# Side-chain preferences of a nanobody modelled against a Pseudomonas Sel1 repeat protein

The target is a Sel1 repeat family protein from Pseudomonas, possibly a single domain of it. Its site combines helices and loops, with acidic side chains interspersed among aromatic ones.

Target sequence: MDDDVIIAKAQELLDSGSAREAHLLIQPLLNASQPDALFLYSTYSVDRNESNEEFERRSIALLTKASTLGHAGATFVLTGYYDSGDMVLMDKPYVAQLCKRAADGGHITAKLIHGLDLFYGANGIRQEKAMGRRLVEEAAQDGVDGALERLQELDSR

Starting binder, a 120-residue nanobody: EVQLLESGGGEVQPGGSLRLSCAASGFTIEYHEMSWYRQAPGKQREWVSVIRVKGKTKYAESVKGRFTISRDNAKNTLYLQMSSLRAEDTAVYYCARSFLDKFYRLKLSWGQGTLVTVKP

Predicted starting complex, target first:
């Protein structure tokens, strides 16, 4: 069975309240460090004895491992945590690095954000206007909210 | 099909209290991060409170000490107890569930909202 099908079924089981069944279903993928499974397991808990602190620590560890393995979604979620200081110590310089990495991995919202950083040379990113515009255009083609408006602003400058 | 149905809004005097409810169907709230948001007239929707998977709660600074988020897993219902209400709390309040879409983007499912009006 394809990993994507297994992950989709596990998400359906989580949504219906069958969290233990979902966890059993993805266990072989977790054992193999499959990035989508690591990402999914970062979002739920099946151990009644797991404290909130243990859950948060495990969630950040799983997201970080998935991100290191190239998971763009996990990388983008980490940008939110480091930007707000939720679950981790706030690290705004690291946010721009994570956003670039998520964009490089194809995350469509990250493409908009990093594309704008490239176009304007913002947030410690060396200015590369042509590359920045291209990423904003890709985000607009992918339907990212506000990307078309930003693209039009770039073209009027 | 995921549905979130907010209720409990209404008019209240300054300093008053209300309890909002959000009946969830199509998923089990116990295993999800659940939030309240609000949108005042002419303003963007803003975060109010969250209850995390293991029960940890967090609040926007503007409501801390006055609002309490909770859930009843047996009833699959999220609550927001609001006290010491002020005119700036006037807004439509929305219940939200976090989920991952097919592109692994963190998204929110919203209810239709319930109006809270705090009289001037």
């Amino acid at each position: 069975m394809d990993d994507d099908v297994i992950i989709a079924k596990a998400q359906e089981l989580l949504d219906s309240g069958s969290a233990r069944e979902a966890h059993l279903l993805i266990q072989p993928l977790l054992n193999a460090s499959q990035p989508d499974a690591l990402f999914l397991y970062s979002t739920y808990s099946v151990d009644r004895n797991e404290s909130n602190e243990e859950f948060e620590r495990r969630s950040i560890a799983l997201l970080t491992k998935a991100s290191t393995l190239g998971h763009a979604g996990a990388t983008f979620v980490l940008t939110g945590y480091y930007d707000s200081g939720d679950m981790v110590l706030m690290d705004k310089p690291y946010v721009a690095q994570l956003c670039k990495r998520a964009a490089d991995g194809g995350h469509i919202t990250a493409k908009l954000i990093h594309g704008l950083d490239l176009f304007y040379g913002a947030n410690g990113i060396r200015q590369e206007k042509a590359m920045g515009r291209r990423l904003v255009e890709e985000a607009a083609q992918d339907g990212v909210d506000g990307a078309l408006e930003r693209l039009q602003e770039l073209d009027s400058r | 099909e995921v549905q979130l149905l907010e209720s409990g809004g209404g008019e209240v005097q300054p300093g008053g209290s209300l309890r909002l409810s959000c009946a969830a169907s199509g998923f089990t709230i116990e295993y999800h991060e659940m939030s309240w948001y609000r949108q005042a007239p002419g303003k963007q929707r803003e975060w109010v409170s969250v209850i995390r998977v293991k029960g940890k709660t967090k609040y926007a600074e503007s409501v801390k000490g006055r609002f309490t988020i909770s859930r009843d897993n047996a009833k699959n219902t999220l609550y927001l107890q609001m006290s010491s209400l002020r005119a700036e709390d006037t807004a439509v309040y929305y219940c939200a569930r976090s989920f991952l879409d097919k592109f692994y983007r963190l998204k929110l499912s919203w209810g239709q909202g319930t109006l809270v009006t705090v009289k001037p």

All structures and effects on binding described here are computed rather than measured. Residues are numbered sequentially along each chain, not by an antibody scheme. Each step edits the binder and is compared with the parent sequence, the best design up to that point.

Step 1. The edits are G to Y at position 26 in CDR1 and K to H at position 54 in CDR2. G26 grazes target D15, while K54 lies against target S45, E50, N52 and F55 and hydrogen-bonds to the backbone of D47 and E50. Following these edits, the binder is predicted to bind more weakly, and both are dropped. No reliable pose emerges, and their effects cannot be separated.

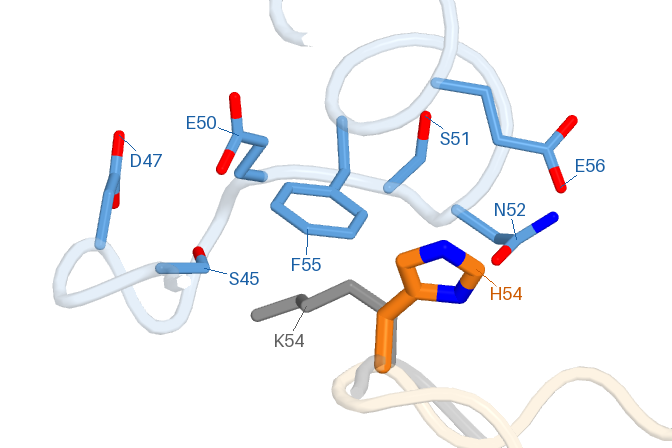
K to H at position 54, overlaid on the parent's pose near target D47, E50 and F55, with the old side chain gray, the new one orange and target residues blue. Only one of the repeated predictions is pictured each time, with dashes for its possible hydrogen bonds; the discussion ignores those that don't recur across predictions.

Step 2. The edit is L to D at position 100 in CDR3, where leucine rests on target F39. Predicted affinity goes down, and leucine stays. The variant cannot be placed with confidence, but a carboxylate probably suits this aromatic surface poorly.

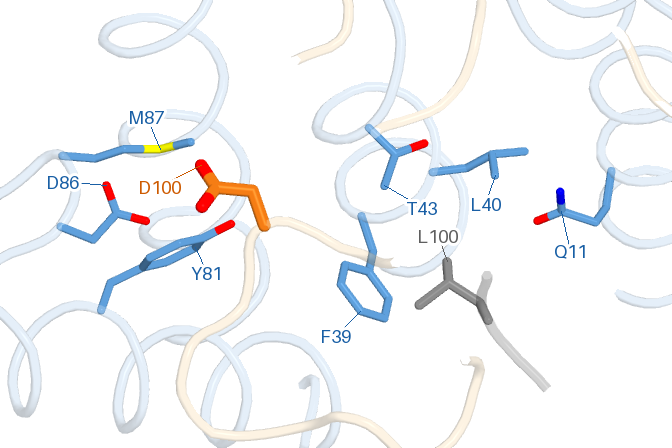
L to D at position 100, overlaid on the parent's pose near target F39, Y81 and D86.

Step 3. The edit is V to P at position 53 in CDR2, where valine contacts target F55. The computed effect is unfavorable for binding, so valine remains. There is no dependable pose to interpret, although proline may distort the loop.

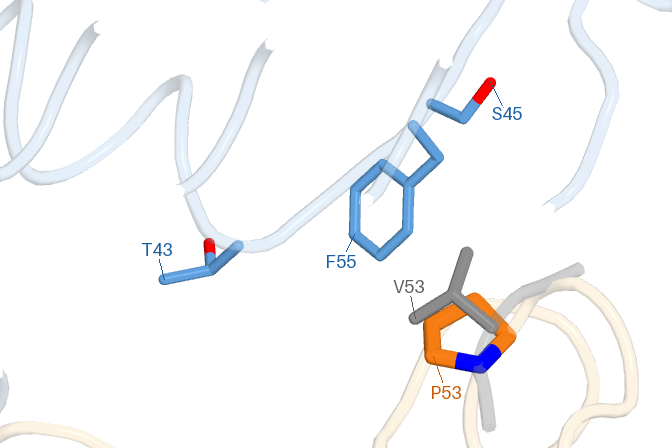
V to P at position 53, with target T43, S45 and F55.

Step 4. The edits are H to Y at position 32 in CDR1 and R to K at position 52 in CDR2. H32 brushes target L14 and D15, and R52 forms a salt bridge with target D86. If both are introduced, binding is predicted to improve greatly, and this variant becomes the parent sequence. Y32 hydrogen-bonds to target Q11 and D15, while K52 pairs with target E56 as well as D86. Elsewhere, binder Y104 gains a hydrogen bond to target H71, and binder R97 loses its salt bridge to target D15. Better polar pairing at either edited position could account for the gain.

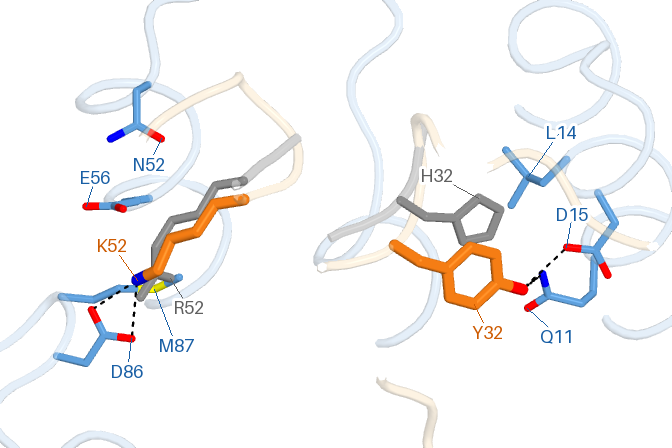
H to Y at position 32 and R to K at position 52, with target Q11, D15, E56 and D86.

Step 5. The edit is K to R at position 56 in CDR2, where lysine leans on target N52. One would expect this variant to bind about as tightly as the parent sequence, which is retained. Arginine keeps that contact and adds salt bridges to target E56 and D86. These may add little because binder K52 already engages both acids.

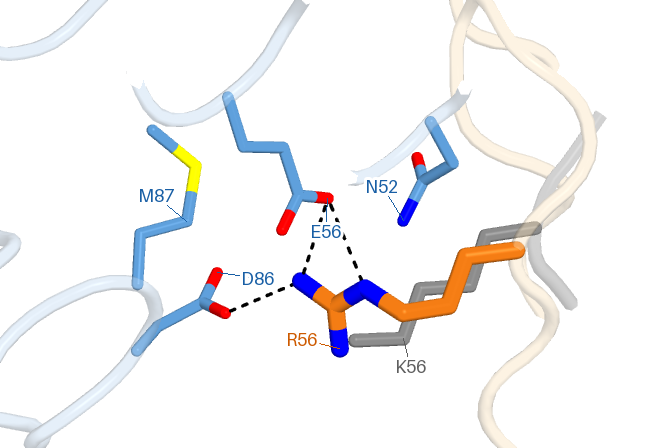
K to R at position 56, with target N52, E56 and D86.

Step 6. The edit is K to R at position 54. Lysine fits against target S45, E50, N52 and F55, hydrogen-bonding to S45 and the backbone of D47 and E50. With arginine present, the binder's predicted hold loosens sharply, and lysine is kept. Arginine preserves the bond to E50 but loses its packing there and the bonds to S45 and D47. Charge alone seems insufficient, since this target loop apparently fits a compact ammonium group better than a broad guanidinium.

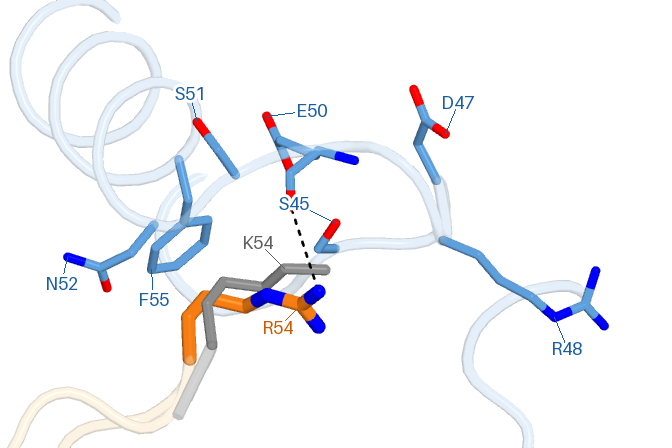
K to R at position 54, with target S45, D47, E50 and F55.

Step 7. The edit is L to V at position 100, where leucine now touches target F39 and V77. Following this edit, the binder is predicted to bind more strongly, and valine enters the parent sequence. It touches the same pair, while binder K58 loses its salt bridge to target D86 and binder R105 its packing against target I108. These contacts do not explain the gain.

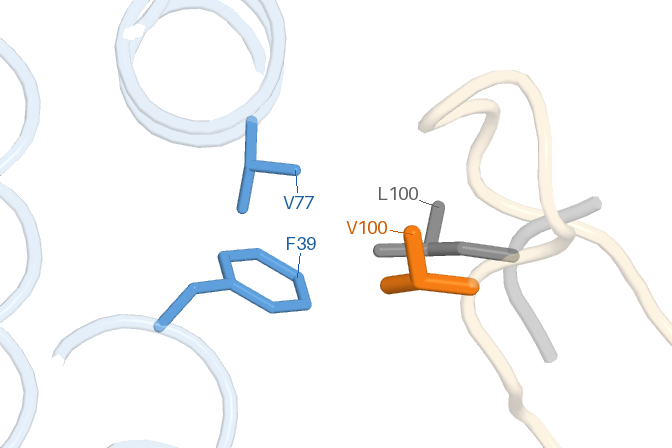
L to V at position 100, with target F39 and V77.

Step 8. The edit is K to H at position 54, this time alone, replacing the lysine bonded to target S45, D47 and E50. Predicted affinity falls steeply, and the edit is discarded. No trustworthy pose results. Histidine, shorter and mostly uncharged, probably cannot reproduce lysine's hydrogen bonds.

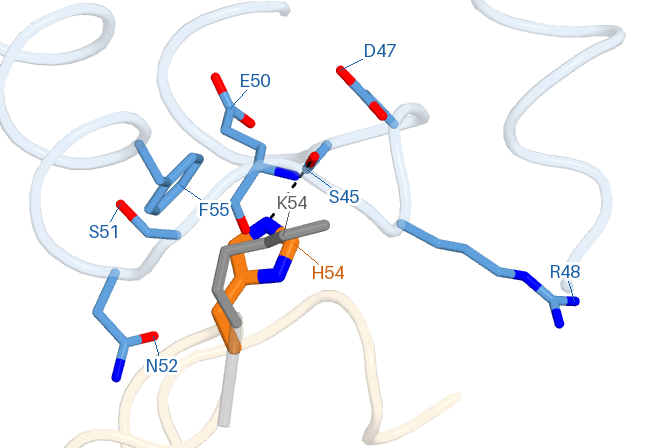
K to H at position 54, with target S45, D47, E50 and F55.

Step 9. The edit is Y to N at position 31 in CDR1, where tyrosine covers target G17 and A19. The computed effect is roughly neutral for binding, and tyrosine stays. Asparagine hydrogen-bonds to the backbone of target L14, but the bonds from binder Y32 to target Q11 and binder Y104 to target D36 disappear. The gain and losses may cancel.

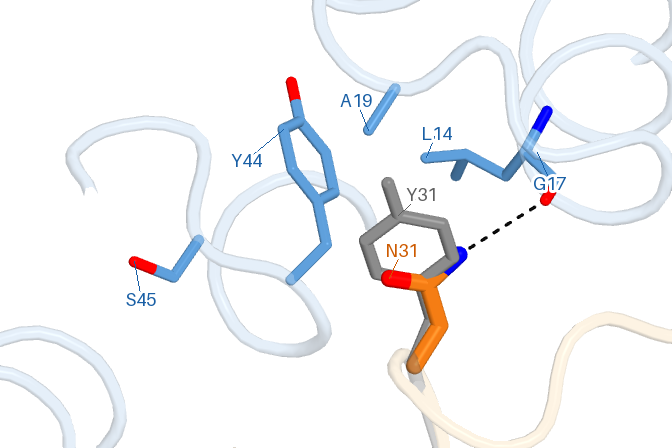
Y to N at position 31, with target L14, G17 and A19.

Step 10. The edits are V to N at position 100 and Y to N at position 104, both in CDR3. V100 contacts target F39 and V77. Y104 lies against target F39, H71 and G73 and hydrogen-bonds to D36, H71 and, through its own backbone, H107. If both edits are made, binding is predicted to weaken greatly, so neither is kept. The pose shifts, and the asparagines only skim the target. Lost nonpolar packing is a likely cause, though each edit's share is unknown.

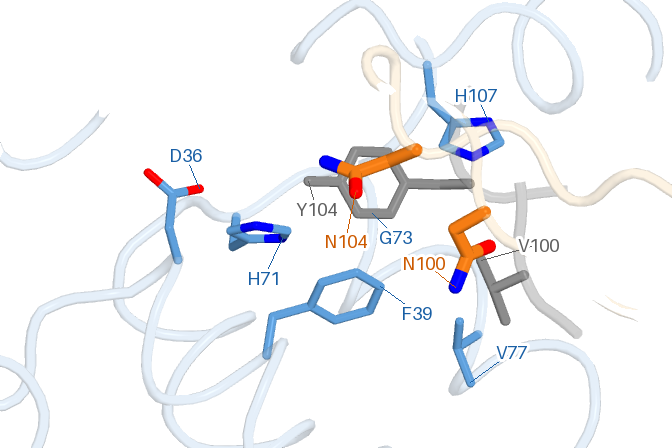
V to N at position 100 and Y to N at position 104, with target D36, F39, H71 and V77.

Step 11. The edit is S to T at position 98 in CDR3, where serine has no persistent target contact. One would expect about equally tight binding, and the parent sequence stands. Threonine likewise finds no lasting partner, which probably explains why its extra methyl group matters little.

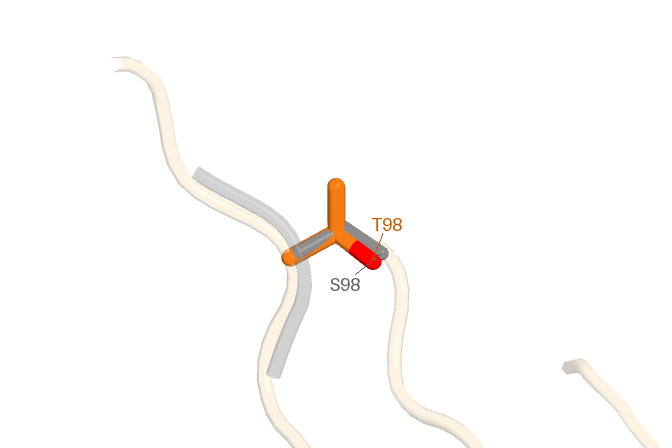
S to T at position 98, with no target residue near enough to be drawn.

Step 12. The edit is Y to S at position 104, whose side chain meets target D36, F39, H71 and G73. With serine present, the modelled hold loosens, and tyrosine is retained. Serine keeps only the backbone hydrogen bond to target H107, and salt bridges from CDR2 rearrange. The result suggests that tyrosine's ring, its hydroxyl or both contribute.

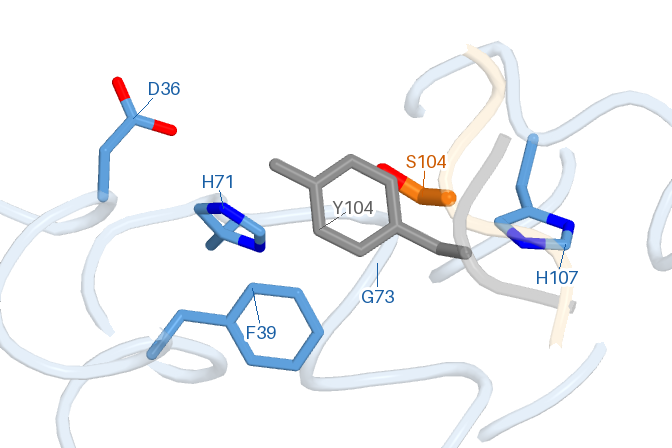
Y to S at position 104, with target D36, F39, H71 and H107.

Step 13. The edit is R to N at position 105 in CDR3, where arginine only grazes target H107 and T109. Following this edit, predicted binding is stronger, and asparagine joins the parent sequence. It hydrogen-bonds to target T109, suggesting that a short amide matches this spot better than a long, flexible cation.

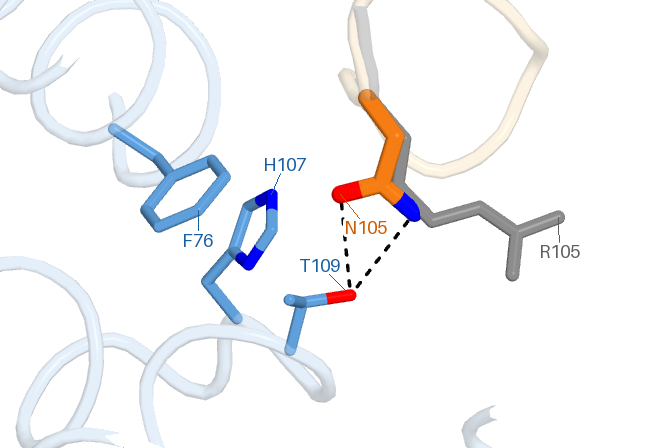
R to N at position 105, with target F76, H107 and T109.

Step 14. The edits are K to R at position 52 and K to N at position 58, both in CDR2. K52 bridges target E56 and D86, whereas K58 scarcely reaches D86. Predicted affinity drops sharply, and both lysines stay. R52 pairs only with D86, N58 has no stable contact, and binder T28 loses its backbone-to-backbone bond with target D15. The missing bridge to target E56 is a plausible cause, consistent with step 4, but neither step isolates position 52.

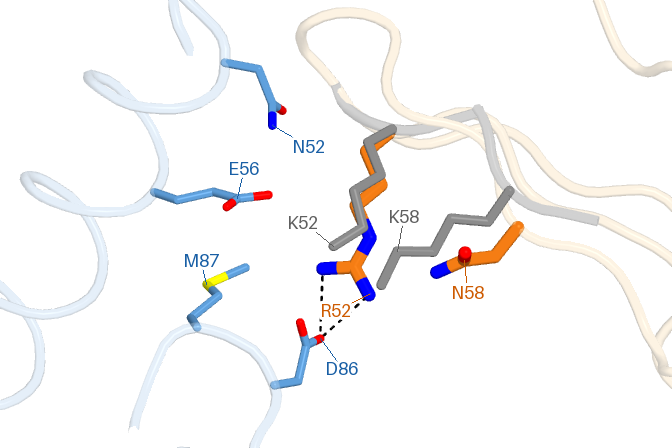
K to R at position 52 and K to N at position 58, with target E56 and D86.

Step 15. The edit is Y to F at position 32, where tyrosine hydrogen-bonds to target Q11 and D15. The computed effect is unfavorable for binding, and tyrosine remains. Phenylalanine merely brushes D15, and binder Y104 loses its bond to target D36. Since the edit removes only the hydroxyl, that group's hydrogen bonds probably matter.

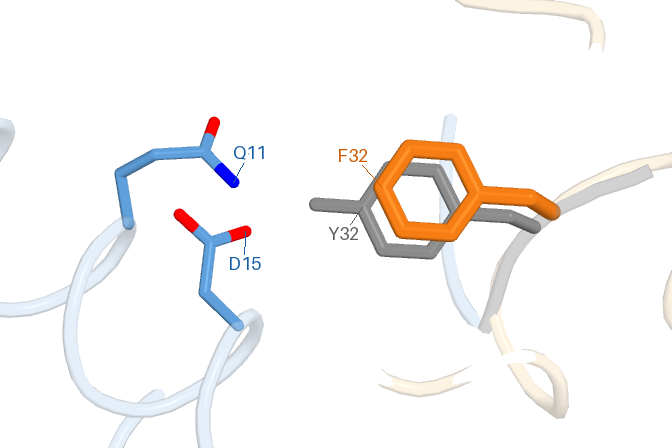
Y to F at position 32, with target Q11 and D15.

Step 16. The edit is F to Y at position 27 in CDR1, where phenylalanine lightly touches target D15. If tyrosine is introduced, binding is predicted to weaken, so the parent sequence is unchanged. The contact stays marginal and offers no explanation.

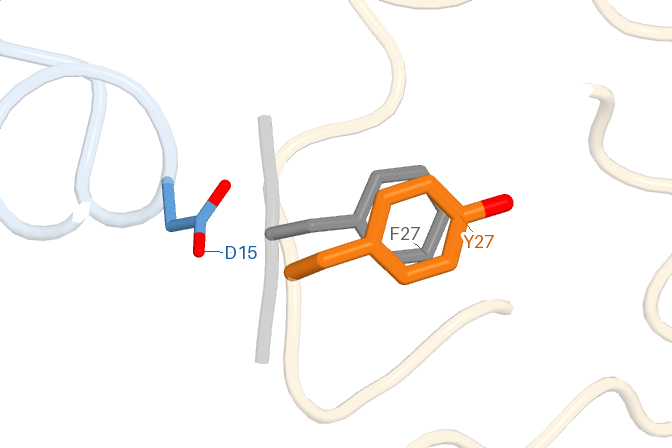
F to Y at position 27, with target D15.

Step 17. The edit is V to F at position 100, where valine sits against target F39 and V77. One would expect this variant to bind more tightly than the parent sequence, and it is carried forward. Phenylalanine contacts the same pair, although binder Y104 loses its backbone bond to target H107. Aromatic packing may help, but size alone cannot explain why leucine trails both valine and phenylalanine.

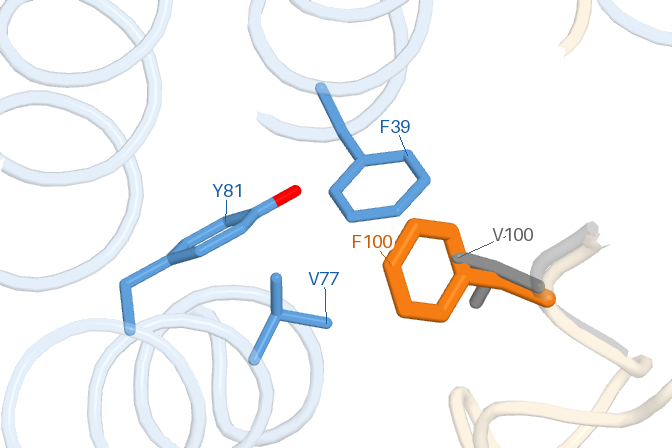
V to F at position 100, with target F39, V77 and Y81.

The best design of the series is: EVQLLESGGGEVQPGGSLRLSCAASGFTIEYYEMSWYRQAPGKQREWVSVIKVKGKTKYAESVKGRFTISRDNAKNTLYLQMSSLRAEDTAVYYCARSFFDKFYNLKLSWGQGTLVTVKP

It differs from the start by H to Y at position 32, R to K at position 52, L to F at position 100 and R to N at position 105. Its interface is modelled with confidence, and its predicted binding is far better than that of the starting binder.

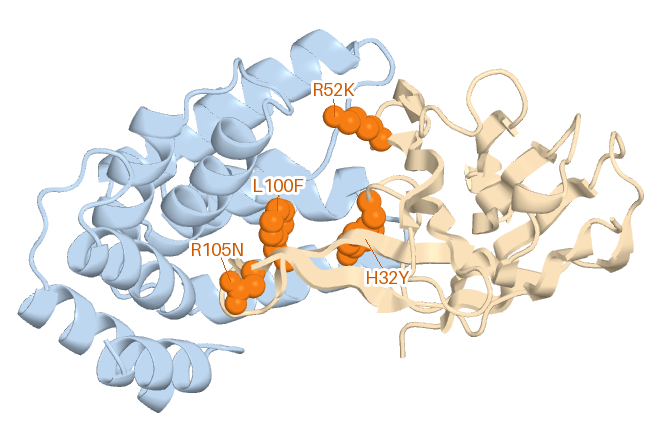
The final complex, with the target pale blue, the binder pale orange and side chains that differ from the start as orange spheres.

The predictions favor a binder that engages this target through all three CDRs. In CDR1, they favor tyrosine at position 32, bonding to target Q11 and D15. In CDR2, they favor lysine at position 54 for the target loop from S45 to E50 and, less certainly, lysine at position 52 between target E56 and D86. In CDR3, they favor a hydrophobic residue at position 100 against target F39 and V77, with phenylalanine the best tried, together with tyrosine at 104 beside target D36 and H71 and asparagine at 105 for target T109.

Binder positions 31, 56 and 98 tolerate the one alternative tried at each. The predictions argue against tyrosine at 27, phenylalanine at 32, proline at 53, aspartate at 100, a small polar residue at 104 and, most strongly among single edits, arginine or histidine at 54.